Target (plastocyanin from Betaproteobacteria): MTHPLLRRLAAPGLLLALATQAPAATVTVLVNGADGQPAPNVVVQLLPAHPGTYKLPPTPYVIAQRDIHFVPYLTAVPVGAVVRFSNEDPYDHHLRSEPGGPFGNVPPAKDFEMRLPAAVGDKVASTELRFDKVGIVVLGCHLHSSMRGHLFVSETPFVAVTDANGHATIPDVPDGPVDLRTWSPEQLADQASSSRQVTGAAASFDATLNFTPPKPRRRRS

Starting design (a 93-residue minibinder): MDDRVVRFLADFVRTIRRFLENYFGGNIRVRLRITVEDDRGERKTFEVPAERRGRNRRERRRNLRRLRRALRRLRRQFEGTNARIEYEIEVLD

In silico complex, binder last:
């Protein structure tokens, strides 16, 4: 019902804009491997039919180099995001982008290489990079060839990484139809997307990978 | 045979075909056969016939290593499942 006090001579379309405003939902997705077990370290990406406008977070995403590992192992960010890379180790790291894909031949979404000096006491070297192209970045270190991480640069902000229980939670998803996509650093073939419908304040979906991911090796420390 | 395994392998073969077409240039000819057998003894075979394009021997050797690594990863992903993966790569000169 239109309220007369909201109507102005210059803005009759304002009332129509209010009528078309879609609610937003928190979406939780459970991802399983082909074996039916929860799959951690999977990117869940939602592509709403009507994405609206969105703002990037004011603080950078953080990826640390700690104990000769990238932490987190897998990070998902929207295109345009700033990522802060830090070296928390007491030795130098040479952070670099590497090609990805099942055959290691897909160029990274951003080419870069830089030295991050050793941490000394509380002083931790860091650098910030902006990622303006959609795609994958394999993170490596020139000095530690077994050191690998993954950065997924999403075309939408509706993206999250599954936790140890296979759950990803994505806030502020517009109401209406969405495509659900998954991506794993371990996949050899693309995952099928699926159409879903978001209604209400919360939605829950499940997805199944087309393979069984390898189990992570336990760390000794 | 599990239709999800067959679909996965069909998709993987398509990815290999694209890789061979775009990156296996030079004088290399590759014939790849992948066979999956389930616990009932049913078998399915996928073939990617080789066709030669391009010219660089160093690229050929590198791309063969990439292909073999991907196939080892494929076999690993089916370890402990009821499907057994065998593959054969023939490099033709």
């Amino acid at each position: 019902m239109t309220h007369p006090l909201l109507r102005r001579l210059a803005a009759p379309g304002l009332l129509l804009a209010l009528a078309t405003q879609a609610p937003a939902a928190t979406v939780t997705v459970l991802v399983n491997g082909a074996d039916g077990q929860p799959a951690p370290n999977v990117v869940v990406q939602l592509l709403p039919a009507h994405p609206g406008t969105y703002k990037l977070p004011p603080t950078p995403y953080v990826i640390a180099q700690r104990d000769i590992h990238f932490v987190p192992y897998l990070t998902a960010v929207p295109v345009g995001a700033v990522v802060r890379f830090s070296n928390e180790d007491p030795y130098d790291h040479h952070l670099r982008s590497e090609p990805g894909g099942p055959f290691g031949n897909v160029p990274p979404a951003k080419d870069f290489e830089m030295r991050l000096p050793a941490a000394v006491g509380d002083k931790v070297a860091s650098t910030e990079l902006r990622f303006d192209k959609v795609g994958i970045v394999v993170l490596g270190c020139h000095l530690h060839s077994s050191m690998r991480g993954h950065l997924f640069v999403s075309e939408t902000p509706f993206v999250a990484v599954t936790d140890a229980n296979g759950h990803a939670t994505i806030p502020d998803v517009p109401d209406g139809p969405v495509d659900l996509r998954t991506w794993s650093p371990e996949q050899l073939a693309d995952q099928a997307s699926s159409s879903r419908q978001v209604t209400g304040a919360a939605a829950s979906f499940d997805a199944t990978l087309n393979f069984t991911p390898p189990k992570p090796r336990r760390r000794r420390s | 045979m599990d239709d999800r395994v067959v679909r996965f392998l069909a998709d993987f073969v398509r990815t290999i075909r694209r890789f061979l077409e775009n990156y296996f240039g030079g004088n290399i000819r590759v014939r790849l056969r992948i066979t999956v057998e389930d616990d009932r003894g049913e078998r399915k075979t996928f073939e990617v016939p080789a066709e030669r394009r391009g010219r660089n021997r160093r690229e050929r050797r590198r791309n063969l290593r990439r292909l073999r690594r991907a196939l080892r990863r494929l076999r690993r992903q089916f370890e402990g499942t009821n499907a057994r993966i065998e593959y054969e790569i023939e490099v033709l000169d």

The site consists of target loops: P102 to N105, P185 to A189, and N210 to T212. Two binder helices lie against it. Binder residues T15, I16, F19, R66 and A70 surround target F103, while F12, R73, L74 and Q77 meet target L188. All structures and binding outcomes here come from computational prediction, not experiment.

The first mutant combines D11E, F19P and A70R, and predicted affinity is much lower. No reliable bound pose emerges. In the parent sequence, F19 rests on target F103 and N105, and A70 also touches F103. Proline removes a ring and disturbs the helix, while arginine brings bulk and charge to a nonpolar spot, so either could be responsible. D11 only grazes the target.

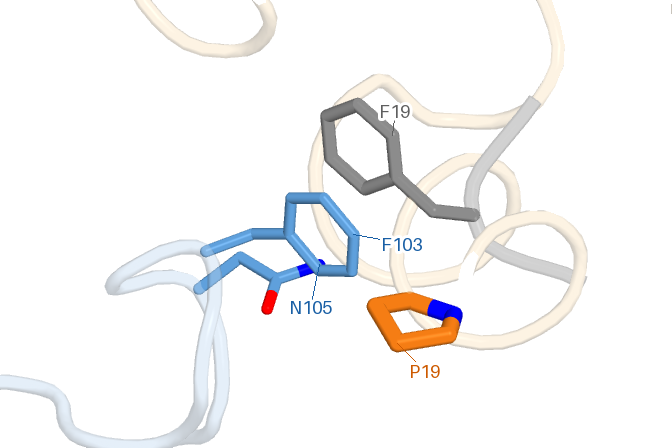
F19P overlaid on the parent pose near target F103 and N105, with the old side chain gray, the new one orange and target residues blue. These views use one predicted model apiece and draw its polar contacts as dashes; the text follows the consensus of the predictions, so the two can differ.

With F19R, A70Q and Q77N, predicted binding is far weaker, again without a dependable pose. Both changes beside target F103 add polarity. Binder Q77 normally hydrogen-bonds to the backbone of target E186 and lies against L188 and F211, and the shorter asparagine may not reach.

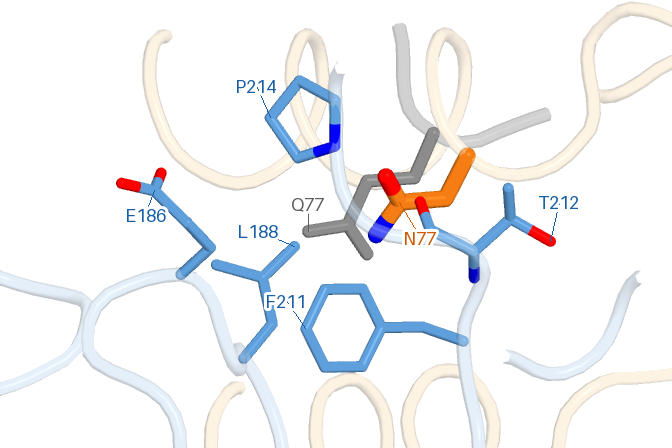
Q77N overlaid on the parent pose near target E186, L188 and F211.

T15P, L67V and L74R lower predicted affinity sharply. The complex is too uncertain to read, but proline replaces a helical residue touching target F103, and arginine replaces a leucine against target L188. Both look more disruptive than the change at L67, which barely reaches F103.

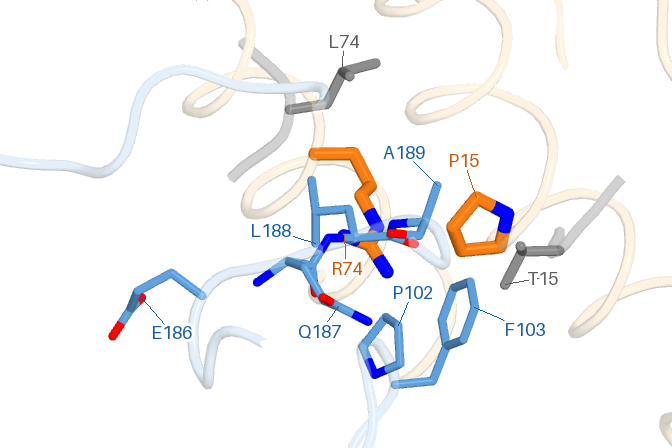
T15P and L74R overlaid on the parent pose near target F103 and L188.

Next come F12N, Y23A and R73V, and predicted binding is much weaker. The mutant has no convincing placement. It shrinks F12 and R73, both against target L188, and Y23, against target N105. Valine also cannot make arginine's hydrogen bonds to the target backbone at P102 and E186.

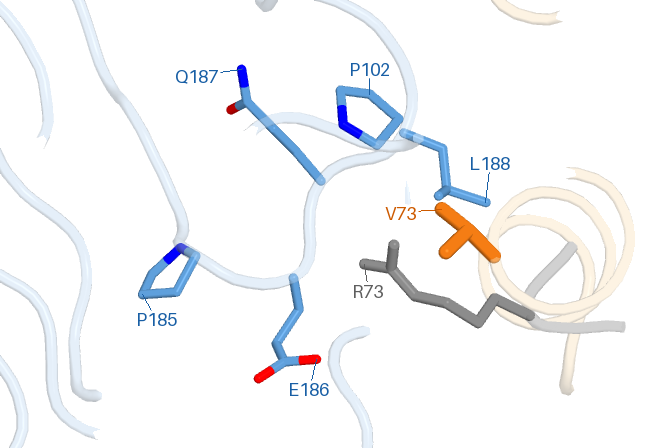
R73V overlaid on the parent pose near target P102, E186 and L188.

For R73K, L74W and Q77M, predicted affinity falls a long way, and the pose is unresolved. All three positions border target L188. Tryptophan may crowd it, and methionine cannot replace the Q77 hydrogen bond, but the effects can't be separated.

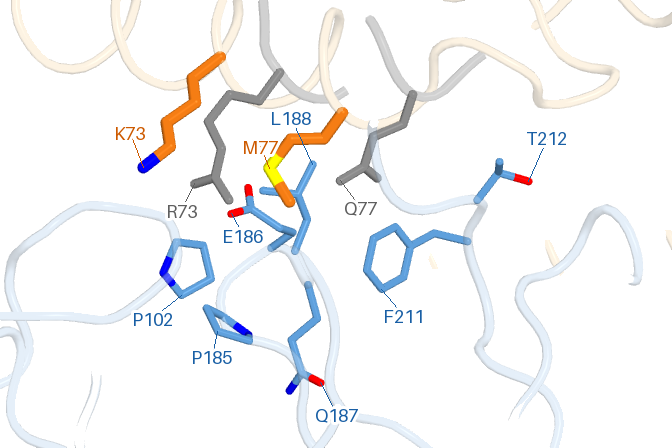
Q77M and R73K overlaid on the parent pose near target E186, L188 and F211.

Predicted binding is far weaker with F8K, T15S and Y23M, which give no trustworthy complex. The parent's F8 covers target A189, N210 and F211, a largely nonpolar surface that probably suits lysine poorly. The other mutations remove a methyl group near target F103 and a ring near N105.

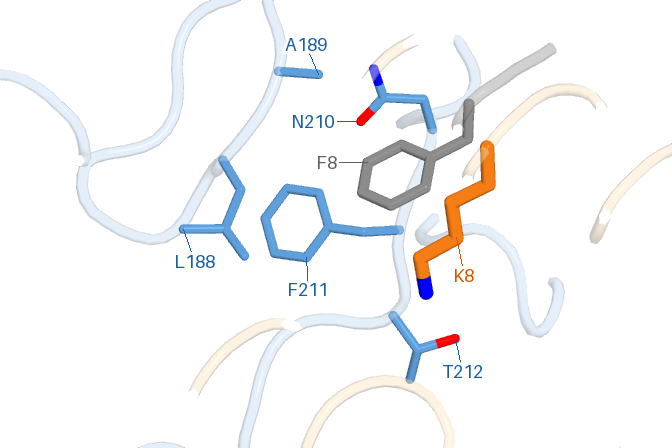
F8K beside target A189, N210 and F211.

F12Y, F19L and R66K give much lower predicted affinity. These look conservative, yet no firm pose remains. Binder R66 hydrogen-bonds to the backbone of target F103 and G104, which lysine may struggle to reproduce. The other mutations add a hydroxyl near target L188 and take a ring away from F103.

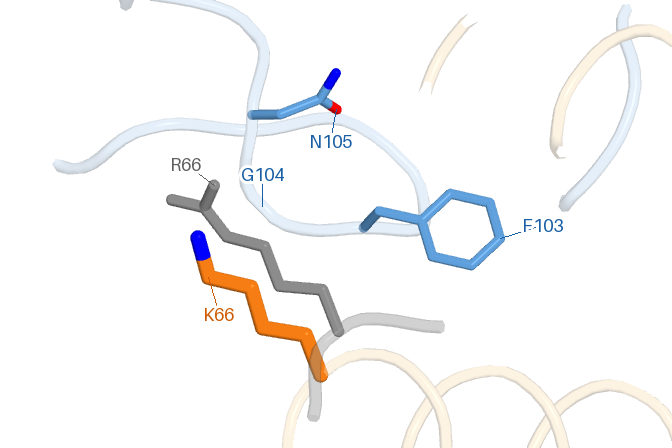
R66K beside target F103, G104 and N105.

The mutant carrying F19M, Y23F and L67H also has much weaker predicted binding. Its placement is uncertain, so I can only infer that a flexible methionine covers target F103 less well, or that polar histidine fits poorly nearby. Y23F keeps the ring that faces target N105 but drops its hydroxyl.

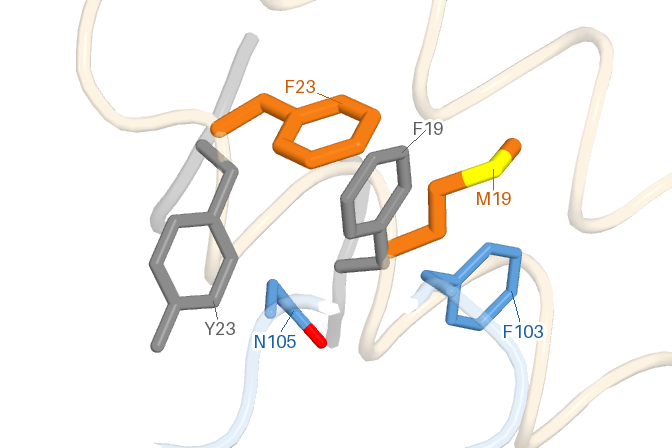
F19M and Y23F overlaid on the parent pose near target F103 and N105.

With A70L, L74I and R76N, predicted affinity drops steeply and no clear pose survives. Leucine may be too large for the space alanine occupies beside target F103, and isoleucine changes the shape presented to L188. R76 has only a glancing contact with target P214.

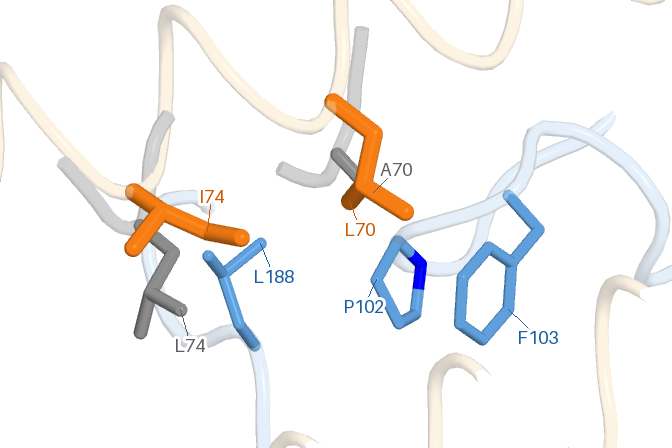
A70L and L74I beside target P102, F103 and L188.

F8L, F19Y and R66Y leave predicted affinity about the same. Binder L8 keeps only target N210. Y19 touches target P102, F103 and V106, while Y66 lies on F103 and N105 without arginine's backbone bonds. Binder T15 leaves F103 for A189 and a backbone bond at D190, R4 bonds to the backbone of target A34, and Y23 loses N105. Gains and losses seem to cancel, and the starting design remains the parent sequence.

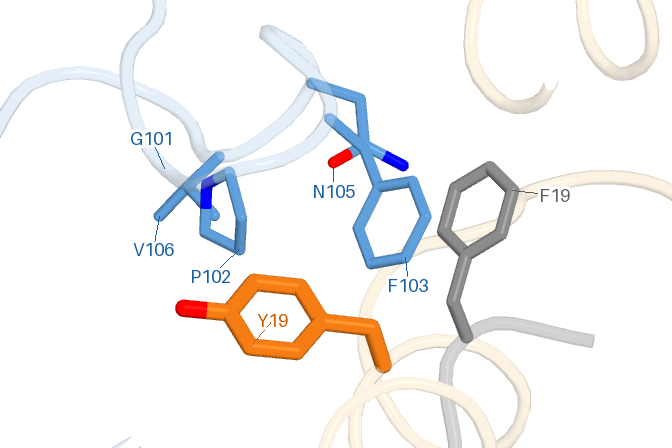
F19Y near target P102, F103 and V106, with the parent laid onto the mutant's pose.

Combining F12Y, F19K and R73L makes predicted binding far weaker, with no credible pose. Lysine puts a charge beside target F103, tyrosine adds polarity beside L188, and leucine gives up the R73 backbone bonds. Any of these could contribute.

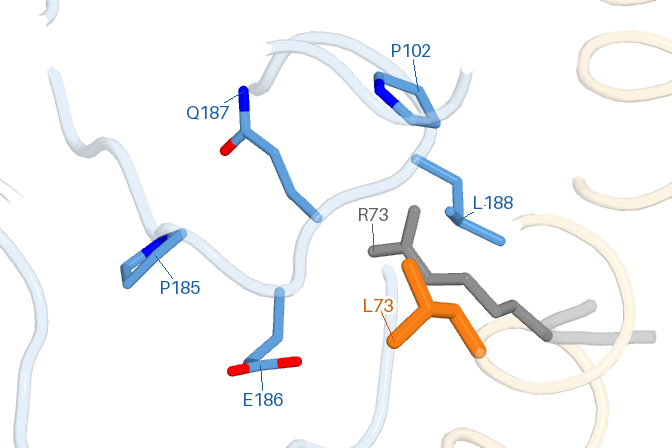
R73L beside target P102, E186 and L188.

Predicted affinity is higher with T15D, E21Q and F24P, so this mutant becomes the parent sequence. Where T15 lay against target F103, D15 only skims F103, L188 and A189. Positions 21 and 24 make no lasting target contact, and R73 loses its bond to target P102. The contacts don't explain the gain.

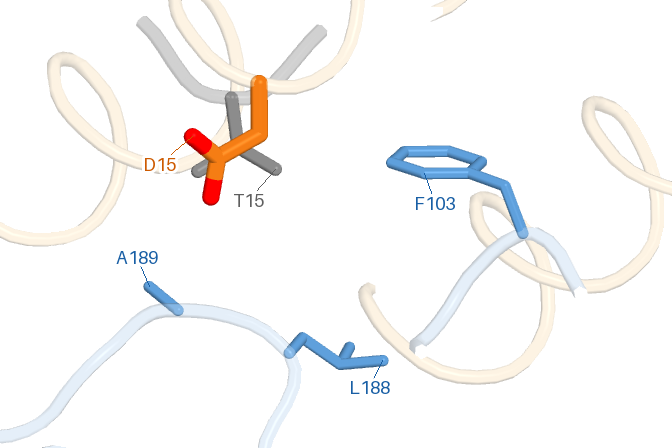
T15D beside target F103, L188 and A189.

On that background, F19M, R66D and L67F make predicted binding much weaker, and the pose becomes unreliable. The F19 ring is again removed from target F103. Aspartate cannot donate the hydrogen bonds R66 makes to the backbone of F103 and G104, and a bulkier residue 67 may crowd that loop.

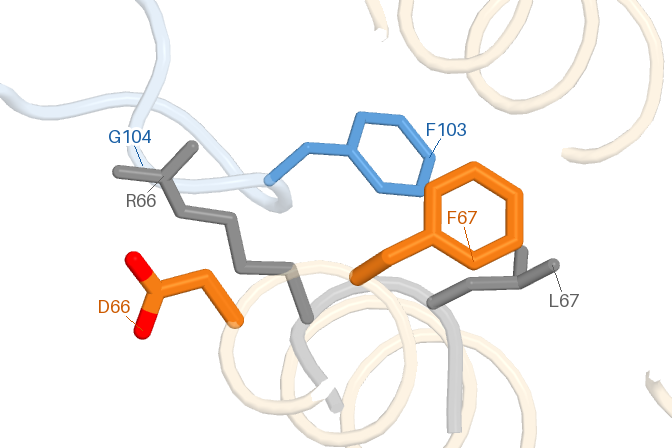
R66D and L67F overlaid on the parent pose near target F103 and G104.

E42K, P49V and R75K raise predicted affinity, and all three are carried forward. None steadily touches the target. Elsewhere, binder Y23 gains a hydrogen bond to target N105, R73 loses its bond to E186, and R69 approaches the like-charged target R148. Valine may suit the strand at position 49 better than proline, but the contacts give no clear reason.

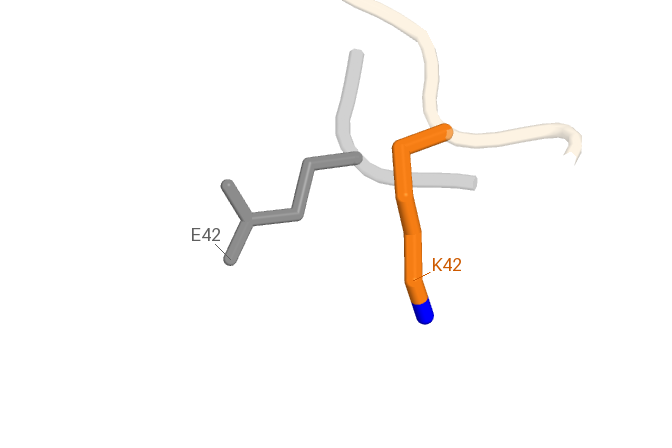
E42K, with no target residue near enough to show.

With Y23W, R66M and Q77L, predicted binding is weaker than for the parent sequence. W23 no longer engages target N105, and M66 touches F103 instead of N105. L77 lies against target L188, F211 and P214 but cannot bond to the E186 backbone. The added nonpolar contact apparently fails to make up for the lost polar ones.

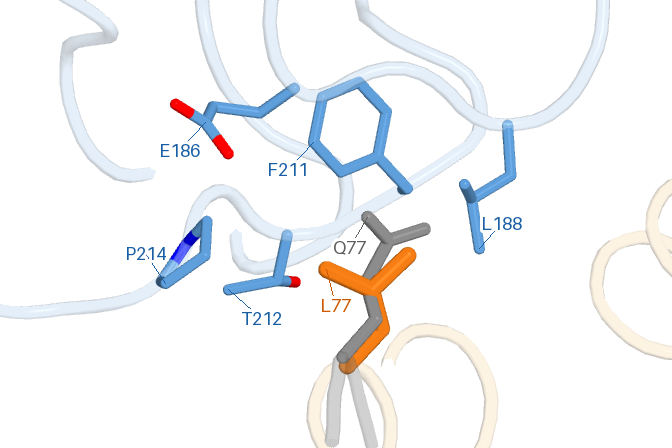
Q77L beside target E186, L188, F211 and P214.

Y23L, R73K and F78H give higher predicted affinity and form the new parent sequence. Binder R73, bonded to the target P102 backbone in the preceding parent, becomes a lysine that forms a salt bridge with E186 while still touching L188. Binder F8 also gains L188. Neither L23 nor H78 holds a target contact, so the N105 hydrogen bond looks dispensable. The salt bridge is a plausible benefit, though R73K also appeared in a much poorer mutant, alongside L74W and Q77M, so its neighbors may matter.

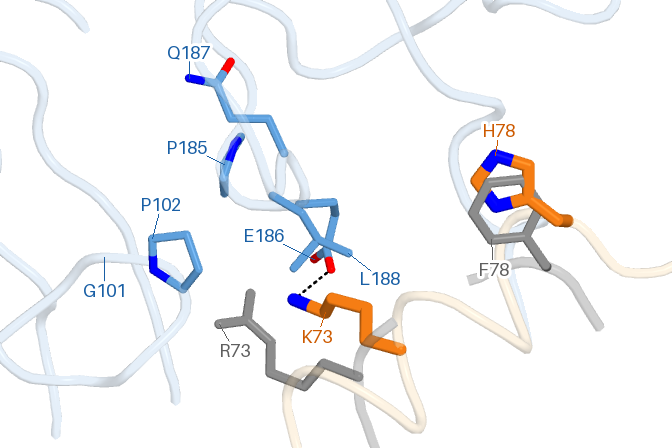
R73K and F78H near target P102, E186 and L188.

Predicted affinity is lower with N63V, E79R and I89L. R79 just brushes target T212, and the other two stay clear of the target. Binder Q77 gains hydrogen bonds to T212 and T81 reaches target A34, but R66 loses its packing against F103. That loss may matter, although the cause is unclear.

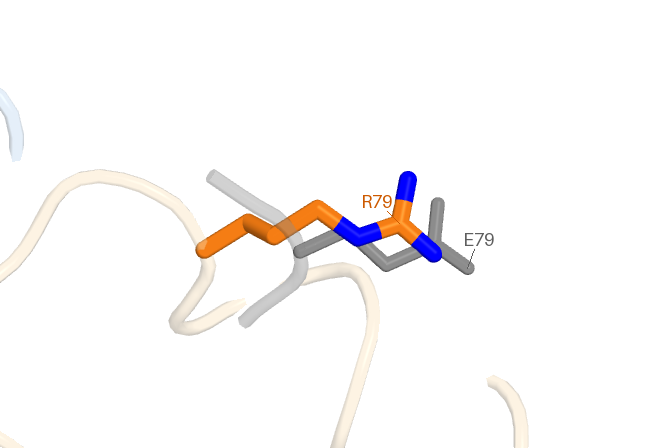
E79R, with no target residue within drawing range.

The best design overall carries T15D, E21Q, Y23L, F24P, E42K, P49V, R73K, R75K and F78H. Its predicted binding is far stronger than that of the starting design, and its interface is modelled with confidence.

Final design: MDDRVVRFLADFVRDIRRFLQNLPGGNIRVRLRITVEDDRGKRKTFEVVAERRGRNRRERRRNLRRLRRALRKLKRQHEGTNARIEYEIEVLD

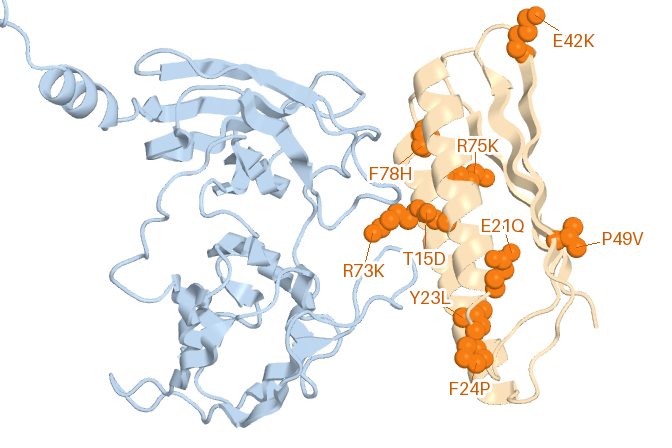
The final complex, with the target pale blue, the binder pale orange and the changed side chains as orange spheres.

The predictions favor a close nonpolar fit around target F103 and L188. Binder F12, I16, F19 and A70 enclose F103, while F8, F12 and L74 cover L188, with F8 extending to A189 and N210. Position 19 appears to need an aromatic ring, position 70 a small side chain, and position 74 leucine's shape.

Around that core, they favor long polar side chains: R66 for the backbone of target F103 and G104, K73 for the charge on E186, and Q77 for the E186 backbone and packing on F211. Tyrosines at 19 and 66 are tolerated together with L8, and positions 15 and 23 can give up their close contacts.

The changes to avoid, according to these predictions, are prolines within the contacting helices, charges at 8, 19, 70 or 74, extra bulk at 70 or 74, and loss of the Q77 hydrogen bond. Every mutant changes several residues at once, so these preferences are inferred from combinations.